The starting design is an antibody Fv that sits across strand, loop and helix residues of its target, a MoaD/ThiS family protein from Thermoplasmata.

Target sequence: MKIKFYGKLREMFGEELEIEDEIESIEELANFLMKKDARIKNLKEHLIFSRENKQISLKEKIVKGDEISVFLPPTGG

Starting Fv: VH: QVQLQESGPGLVKPSQTLSLTCSFSGFSLDDVYVAVGWIRQPSGKGLEWLAHIISNDEKYYNPSLKSRLTISKDTSKNQVSLKITSVTAADTAVYFCARLDWRDYKFDSWGQGTLVTVSS VL: DIQMTQSTSSLSASVGDRVTITCRASQSVEGELNWYQQKPGKAVKLLIYWASDLASGVPSRFSGSGSGTDYTLTISSLQQEDFATYFCQQSDKLPVTFGQGTKLEIK

This is the structural model for those sequences.
């Protein structure tokens, strides 16, 4: 699967990451990212995941070949 | 091709409500990362962000003007509207609408702007 | 609110010059810094986003750099069409704020 990152997430993971691992849900993907960078623990509830330009929930399943975009809205000021 | 066009009254009297419409083509507000926002520029001055609205109807307002602003959308018409109540001469400006890719918070396509003058 | 300051309001230069325009934020914006070009009567044009990424269709003579509070836009070899006003914009925190602009004029 391929993951595309936007905004501040680029500093953590670069523009994209290709994963060979069997990740079957968005929640598993979020946990995988948290292992890669501990800062995700504090951001997890604010992350937006999308597929084909539609927001997808943590419960959504992932299939092989999926491309998932991940972004983080700006914090309130 | 992405295009946005502002439509407004040109001249508004003090204390009235200013209504603006942004008509756009080449994209849809159905995409989760797409928003349309309004930015204004008084003559010879800088740019001031006013508001934006995203596909799920969530609205973001500049706090300094929030009590006077109302943003809304009509997705079927590809339009976004802004109302500013109780206008004064300080609201005289060129008003721009722009597409916001809110993944990076970049205004990647702008209209040409429409001048609104508040004058008695 | 994060204040964006462009210390130079007007800059004179000639075609072929290397031009640098600066932008300072009142607090770190963590690379969430964009640059725009504005010409009278024209739509504002995005040049640079994420401090250094070139927007689609923008000539490679434009580049951005910086981190934290200090950012620059560079035009490596100024062209006739580059005479315009340039704005920085932060989006690290709401409200979105812009610098007051730097007008680039013919010398």
């Amino acid at each position: 699967m391929k993951i595309k990152f936007y905004g501040k997430l680029r500093e953590m993971f670069g523009e994209e990451l290709e994963i060979e691992d069997e990740i079957e849900s968005i929640e598993e993907l979020a946990n995988f990212l948290m292992k890669k960078d501990a800062r995700i623990k504090n951001l997890k509830e604010h992350l937006i995941f999308s597929r084909e330009n539609k927001q997808i929930s943590l419960k959504e399943k992932i299939v092989k070949g999926d491309e998932i975009s991940v972004f983080l809205p700006p914090t309130g000021g | 091709q992405v295009q946005l066009q502002e439509s407004g009254p040109g001249l508004v009297k003090p204390s009235q409500t200013l209504s603006l419409t942004c008509s756009f083509s080449g994209f849809s507000l159905d995409d989760v990362y797409v928003a349309v926002g309004w930015i204004r520029q008084p003559s010879g001055k800088g740019l001031e962000w006013l508001a934006h609205i995203i596909s799920n109807d969530e609205k973001y307002y500049n706090p300094s003007l929030k009590s006077r602003l109302t943003i809304s959308k009509d997705t079927s018409k590809n339009q976004v509207s802004l109302k500013i109540t109780s206008v004064t001469a300080a609201d005289t400006a060129v008003y721009f609408c722009a597409r916001l890719d809110w993944r990076d918070y970049k205004f990647d396509s702008w209209g040409q702007g429409t001048l609104v003058t508040v004058s008695s | 609110d994060i204040q964006m300051t462009q210390s130079t309001s007007s800059l004179s230069a000639s075609v072929g010059d290397r031009v640098t325009i600066t932008c300072r934020a009142s607090q770190s914006v963590e690379g969430e810094l964009n640059w725009y070009q504005q010409k009278p009567g024209k739509a504002v044009k995005l040049l640079i986003y994420w401090a250094s990424d070139l927007a689609s269709g923008v000539p490679s003579r434009f580049s951005g750099s910086g981190s934290g509070t200090d950012y620059t836009l560079t035009i490596s070899s100024l062209q006739q069409e580059d005479f315009a006003t340039y704005f920085c914009q932060q989006s690290d925190k709401l409200p979105v704020t812009f610098g007051q602009g730097t007008k680039l004029e013919i010398k």

The structures and binding outcomes here are all predictions, with no experimental measurement behind them. Numbering runs sequentially along each chain rather than by an antibody scheme. Binder residues carry HC or LC, for heavy or light chain, and unprefixed residues are the target's.

In CDR-H1, HC Asp31, Val32 and Tyr33 gather around the target's Asn53. From CDR-H3, HC Trp102 and HC Arg103 cover a hydrophobic patch made of Tyr6, Ile48, Phe71 and Pro73, while HC Tyr105 rests on Pro74. The light chain lays LC Trp50 against the charged helical stretch bearing Lys8, Arg10 and Glu11, and its CDR-L3 meets the target's C-terminal tail.

Trial 1 combines HC V32L/Y33R with LC K93Q. HC Val32 makes a backbone hydrogen bond to Asn53 and touches Lys54, Gln55 and Phe71; HC Tyr33 leans on Asn53, and LC Lys93 hydrogen-bonds to Thr75. Predicted affinity falls. The variant cannot be placed reliably on the target, so no particular contact or mutation can be blamed.

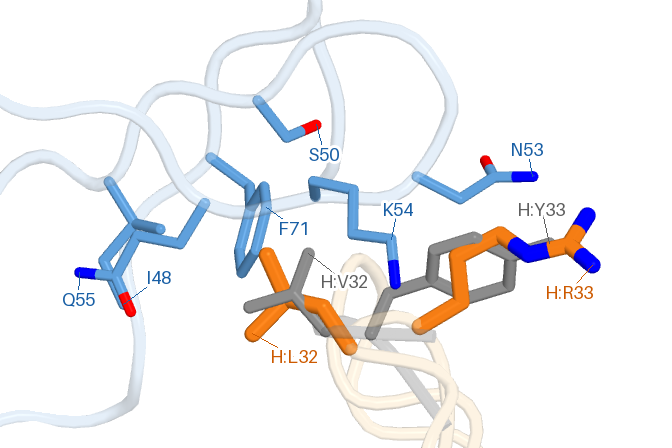
HC V32L/Y33R near Asn53, Lys54, Gln55 and Phe71, with old side chains in gray, new ones in orange and target residues in blue. Each close-up shows one of several predicted models, with close polar atoms joined by dashes; the description keeps to bonds found in a majority of the models.

Trial 2 makes LC K93S alone, replacing the lysine that bonds to Thr75. Predicted affinity is essentially unchanged, and the starting design remains the current lead. Serine only grazes Thr75, which suggests that the hydrogen bond is worth little.

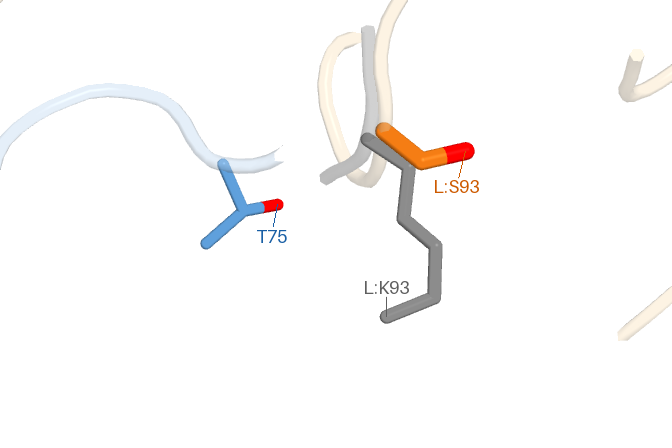
LC K93S beside Thr75.

Trial 3, HC Y105D, replaces the aromatic ring lying on Pro74. Predicted affinity rises, and this becomes the current lead. The aspartate makes only glancing contact with Thr75, and the salt bridge from LC Asp92 to Lys8 is lost, so the contacts do not explain the gain. Possibly a bulky ring is a poor fit beside the tail.

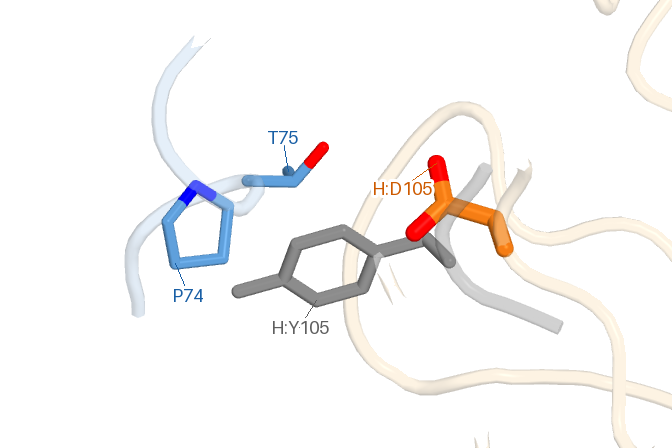
HC Y105D with Pro74 and Thr75.

Trial 4 is HC R103L. The arginine lies against Tyr6 and Phe71, hydrogen-bonds to Tyr6, and pairs its backbone with that of Gly7. The variant is predicted to bind far worse. No dependable bound arrangement emerges, but a branched leucine plausibly cannot replace a long side chain whose flat, polar tip suits aromatic rings.

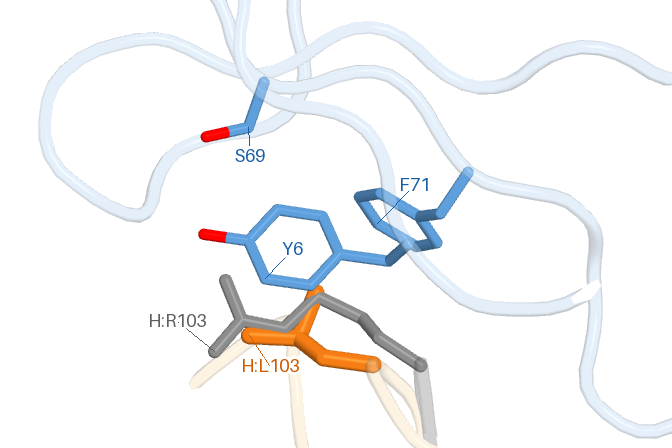
HC R103L with Tyr6, Ser69 and Phe71.

In trial 5, HC W102I changes the tryptophan that spans Ile48, Phe71, Pro73 and Pro74. Predicted affinity decreases. Isoleucine keeps only Phe71 and Pro74; elsewhere, HC Tyr33 picks up Ser50 and Phe71, while HC Asp104 loses its salt bridge to Arg10. Hydrophobic character alone is apparently not enough at this position.

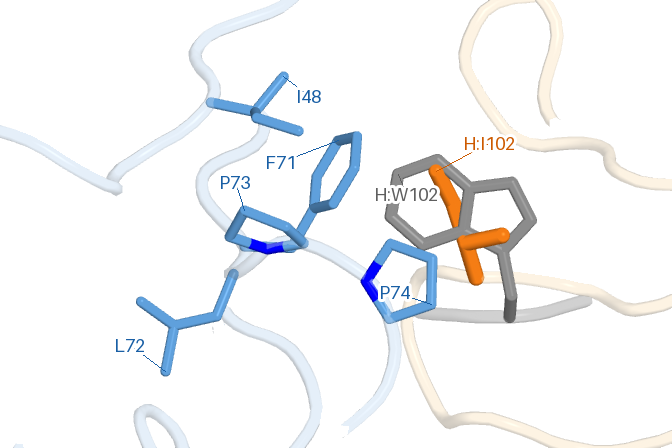
HC W102I among Ile48, Phe71, Pro73 and Pro74.

Trial 6, HC W102R, replaces the same tryptophan on the same hydrophobic patch. Predicted affinity increases, and the arginine joins the current lead. It rests on Phe71 alone, while HC Asp31 gains a hydrogen bond to Asn53 and HC Tyr33 one to Ser50. HC Arg103 gives up its bonds to Tyr6 and Gly7, and the bridge from HC Asp104 to Arg10 again disappears. Several of these shifts also accompany isoleucine, so they hardly account for the difference. A flexible cation may simply suit the Phe71 ring while letting CDR-H1 settle.

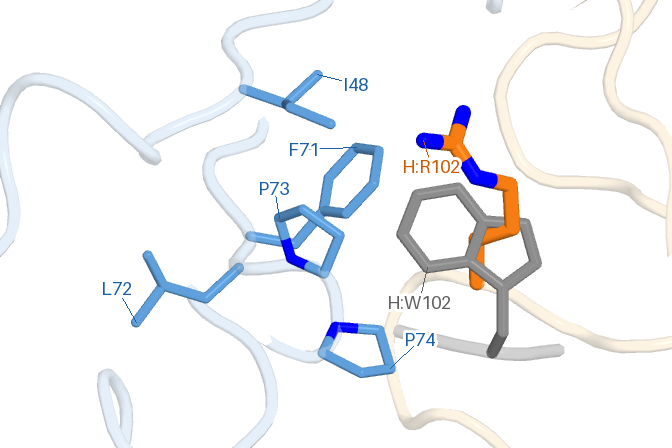
HC W102R among Ile48, Phe71, Pro73 and Pro74.

Trial 7 makes LC K93R, where the lysine now only brushes Pro74 and Thr75. Predicted affinity holds steady, and the mutation is not kept. Arginine brushes the same residues, as one might expect of a peripheral position.

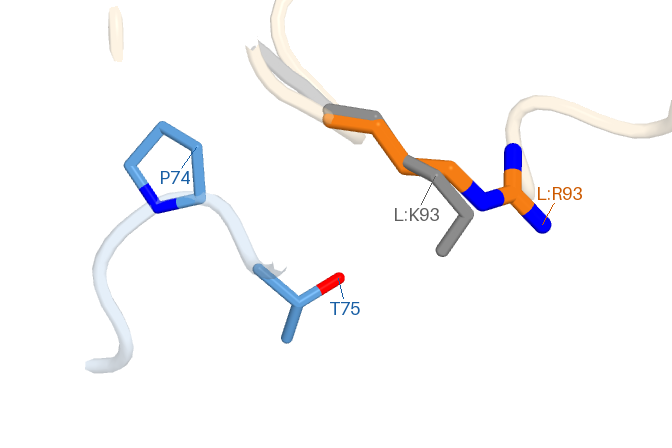
LC K93R beside Pro74 and Thr75.

Trial 8 pairs HC D30V with LC L94T. HC Asp30 is at the fringe of Asn53 and Lys54, whereas LC Leu94 sits against Pro74 and shares a backbone hydrogen bond with Thr75. The pair is predicted to bind worse. Threonine instead engages Gly76, bonding to its backbone, and HC Tyr60 meets Gly76 and Gly77; the valine stays marginal. Losing the leucine's hold on the tail is the likelier cause, though the mutations are not separated.

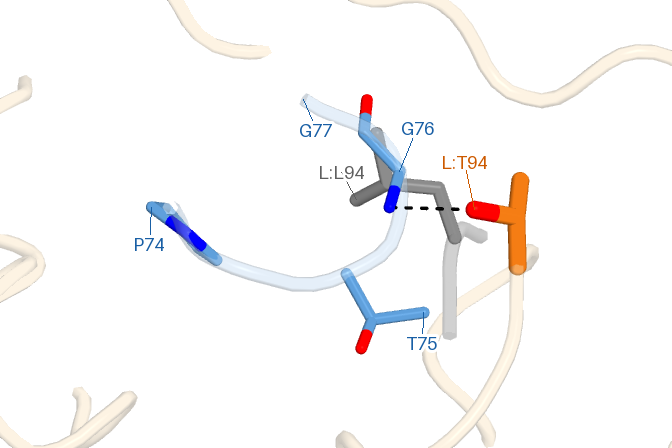
LC L94T along the tail from Pro74 to Gly77.

Trial 9 brings together HC D105N and LC G31K/K93S. In the current lead, HC Asp105 lies on Pro74, LC Gly31 has no consistent partner, and LC Lys93 skims the tail. Predicted affinity rises, and all three are carried forward. The asparagine keeps Pro74 and hydrogen-bonds to the Leu72 backbone, LC Lys31 forms a salt bridge with Glu11, and the serine remains peripheral. An amide can donate to a backbone carbonyl where a carboxylate cannot, so either new polar contact, or both, could be responsible.

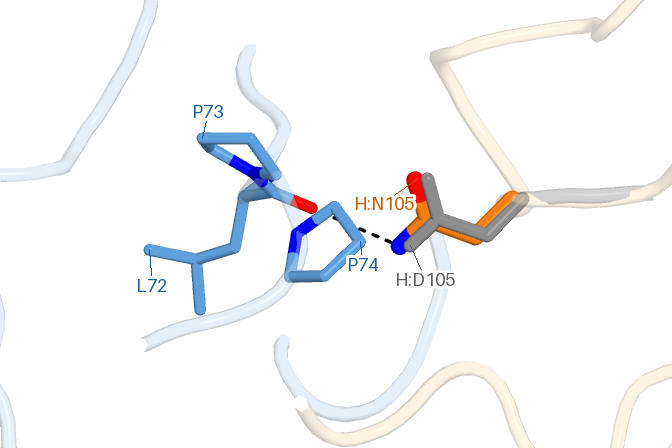
HC D105N with Leu72, Pro73 and Pro74.

Trial 10 is HC Y33F/N105L with LC S91R. HC Tyr33 now hydrogen-bonds to Ser50 and nestles among Asn53, Ser69 and Phe71; HC Asn105 holds the Leu72 backbone, and LC Ser91 just reaches Pro74. Predicted affinity falls. Phenylalanine and leucine preserve the packing but forfeit the hydrogen bonds, the arginine merely grazes Gly7, and LC Glu30 loses a salt bridge to Lys8. The missing polar contacts probably matter, though their shares are unknown.

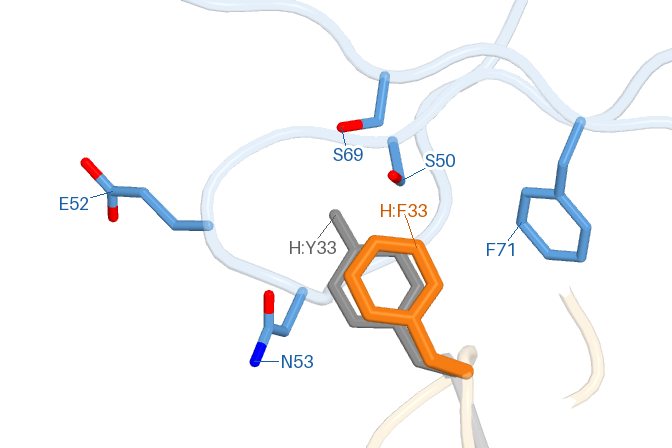
HC Y33F among Ser50, Asn53, Ser69 and Phe71.

Trial 11, HC R103Q, changes the arginine that still lies against Tyr6 and Phe71. The result is a decrease in predicted affinity. Glutamine touches both rings and even adds a hydrogen bond to Tyr6, although LC Trp50 loses contact with Arg10. Taken with the leucine result, this suggests that arginine's reach or charge matters more than that bond.

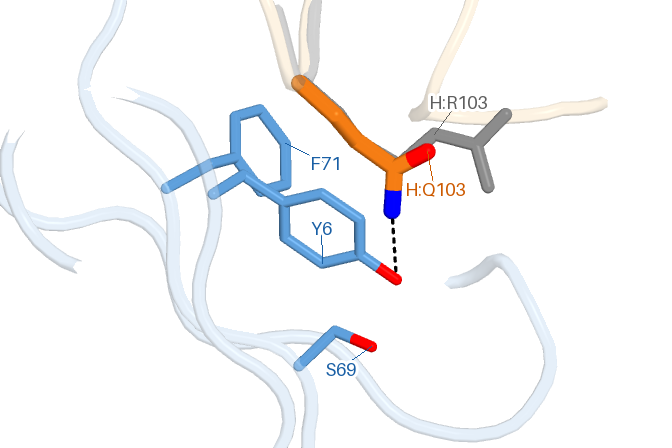
HC R103Q with Tyr6, Ser69 and Phe71.

Trial 12 makes HC D30Y, at the aspartate bordering Asn53 and Lys54. Predicted affinity stays about level, and the current lead stands. The tyrosine scarcely reaches Asn53, and HC Tyr33 gains a bond to Ser69. The position seems too far out for a larger side chain to help.

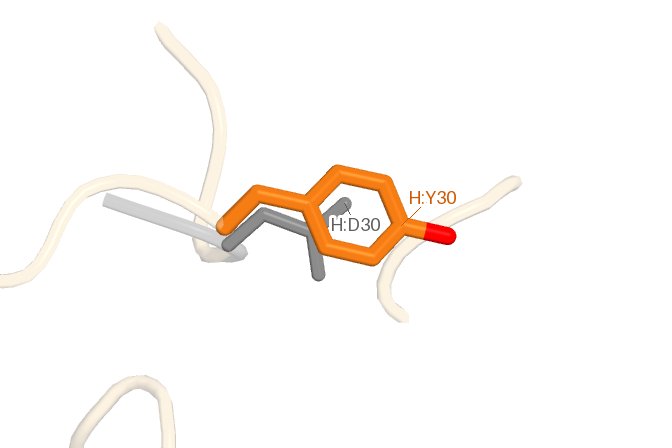
HC D30Y, with no target residue near enough to be drawn.

Trial 13, LC S93K, returns lysine to the place where serine skims Pro74 and Thr75. The variant is predicted to bind about as well, so serine stays. Lysine does recover the Thr75 hydrogen bond, which again appears dispensable. The gain in trial 9 therefore probably belongs to one or both of the other mutations.

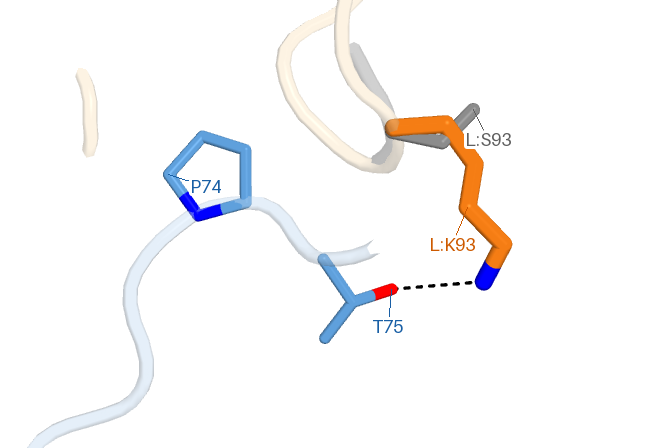
LC S93K beside Pro74 and Thr75.

Trial 14 is HC Y33P/R102Q. The tyrosine bonds to Ser50 and contacts Asn53, Ser69 and Phe71, and the arginine also rests on Phe71. Predicted affinity falls sharply. Proline retains only Phe71, and glutamine makes little contact with Phe71 or Pro73. Stripping two neighbouring contacts from the strand surface likely explains the size of the loss, but neither mutation is tested alone.

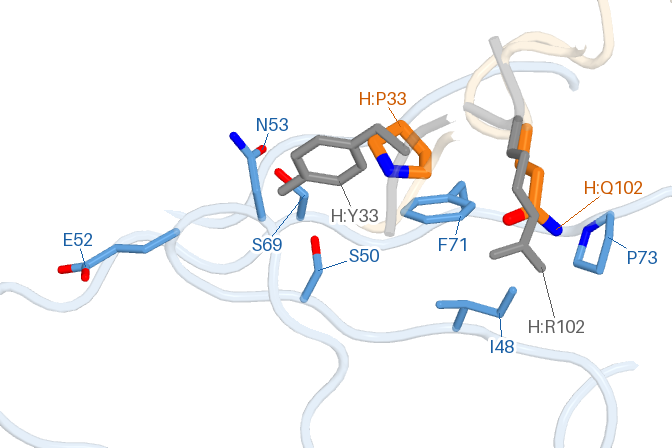
HC Y33P/R102Q with Ser50, Asn53, Ser69, Phe71 and Pro73.

Trial 15 combines HC N105K with LC V96F. The asparagine engages the Leu72 backbone and Pro74, while the valine has no regular contact with the target. Predicted affinity increases, and both enter the current lead. Lysine keeps the Leu72 hydrogen bond and runs along both Pro73 and Pro74, and the phenylalanine reaches Pro74 too. HC Tyr33 gains a bond to Ser69 and HC Tyr60 contacts Gly77, although a bridge from LC Asp92 to Lys8 is lost. The two mutations may together enclose the prolines more fully.

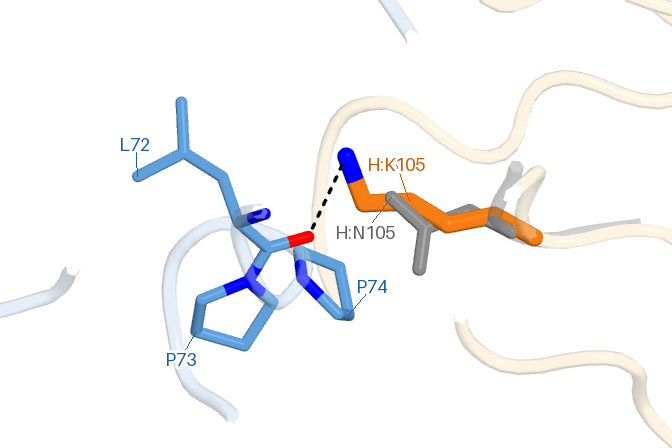
HC N105K with Leu72, Pro73 and Pro74.

Trial 16 applies HC V32L/Y33R to the current lead. The valine lies along Asn53, Lys54 and Gln55, and the tyrosine bonds to Ser50 and Ser69 while touching Asn53 and Phe71. Predicted affinity decreases. Leucine reproduces the valine's contacts, backbone bond included, but arginine leaves the serines and Phe71, touching only Glu52 and Asn53. HC Asp31 also loses its bond to Asn53, and HC Arg102 comes off Phe71. The tyrosine's removal looks the likelier cause, though it is not isolated.

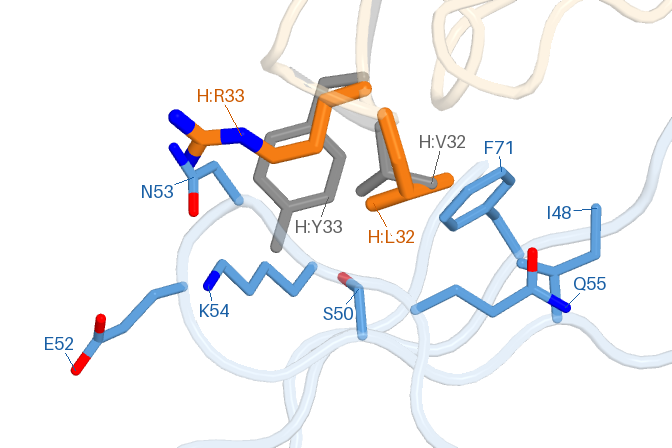
HC V32L/Y33R with Ser50, Glu52, Asn53, Lys54, Gln55 and Phe71.

The best design of the series comes from trial 15. It carries HC W102R/Y105K and LC G31K/K93S/V96F, and is predicted to bind far better than the start, with a confidently modelled interface.

Its sequence: VH: QVQLQESGPGLVKPSQTLSLTCSFSGFSLDDVYVAVGWIRQPSGKGLEWLAHIISNDEKYYNPSLKSRLTISKDTSKNQVSLKITSVTAADTAVYFCARLDRRDKKFDSWGQGTLVTVSS VL: DIQMTQSTSSLSASVGDRVTITCRASQSVEKELNWYQQKPGKAVKLLIYWASDLASGVPSRFSGSGSGTDYTLTISSLQQEDFATYFCQQSDSLPFTFGQGTKLEIK

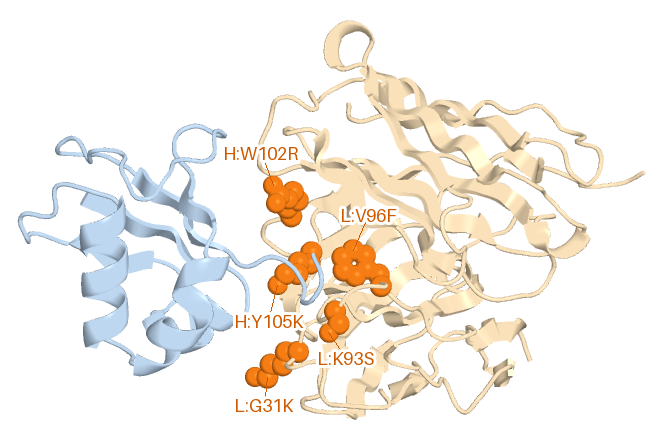
The whole final complex, with the target in pale blue, the binder in pale orange and side chains that differ from the start as orange spheres.

On the target's strand surface, the predictions favor tyrosine at HC 33, its ring against Phe71 and its hydroxyl reaching Ser50 and Ser69, with HC Asp31 and HC Val32 holding Asn53 alongside. They favor arginine at both HC 102, on Phe71, and HC 103, on Tyr6 and Phe71. These arginine preferences are among the best supported, because they rest on single mutations.

Along the tail, they favor a non-aromatic hydrogen-bond donor at HC 105 for the Leu72 backbone, and hydrophobic side chains at LC 94 and LC 96 around Pro74. At the helix, the favored design matches charges around LC Trp50: LC Glu30 with Lys8, LC Asp53 with Arg10, and LC Lys31 with Glu11. These readings rely largely on combined mutations and modelled contacts, so they are less certain.

The predictions argue against isoleucine at HC 102 and against leucine or glutamine at HC 103. Every combination that removes HC Tyr33 or LC Leu94 is also predicted to bind worse. Single changes at HC 30 and LC 93, on the rim, make little difference, even when they add a hydrogen bond.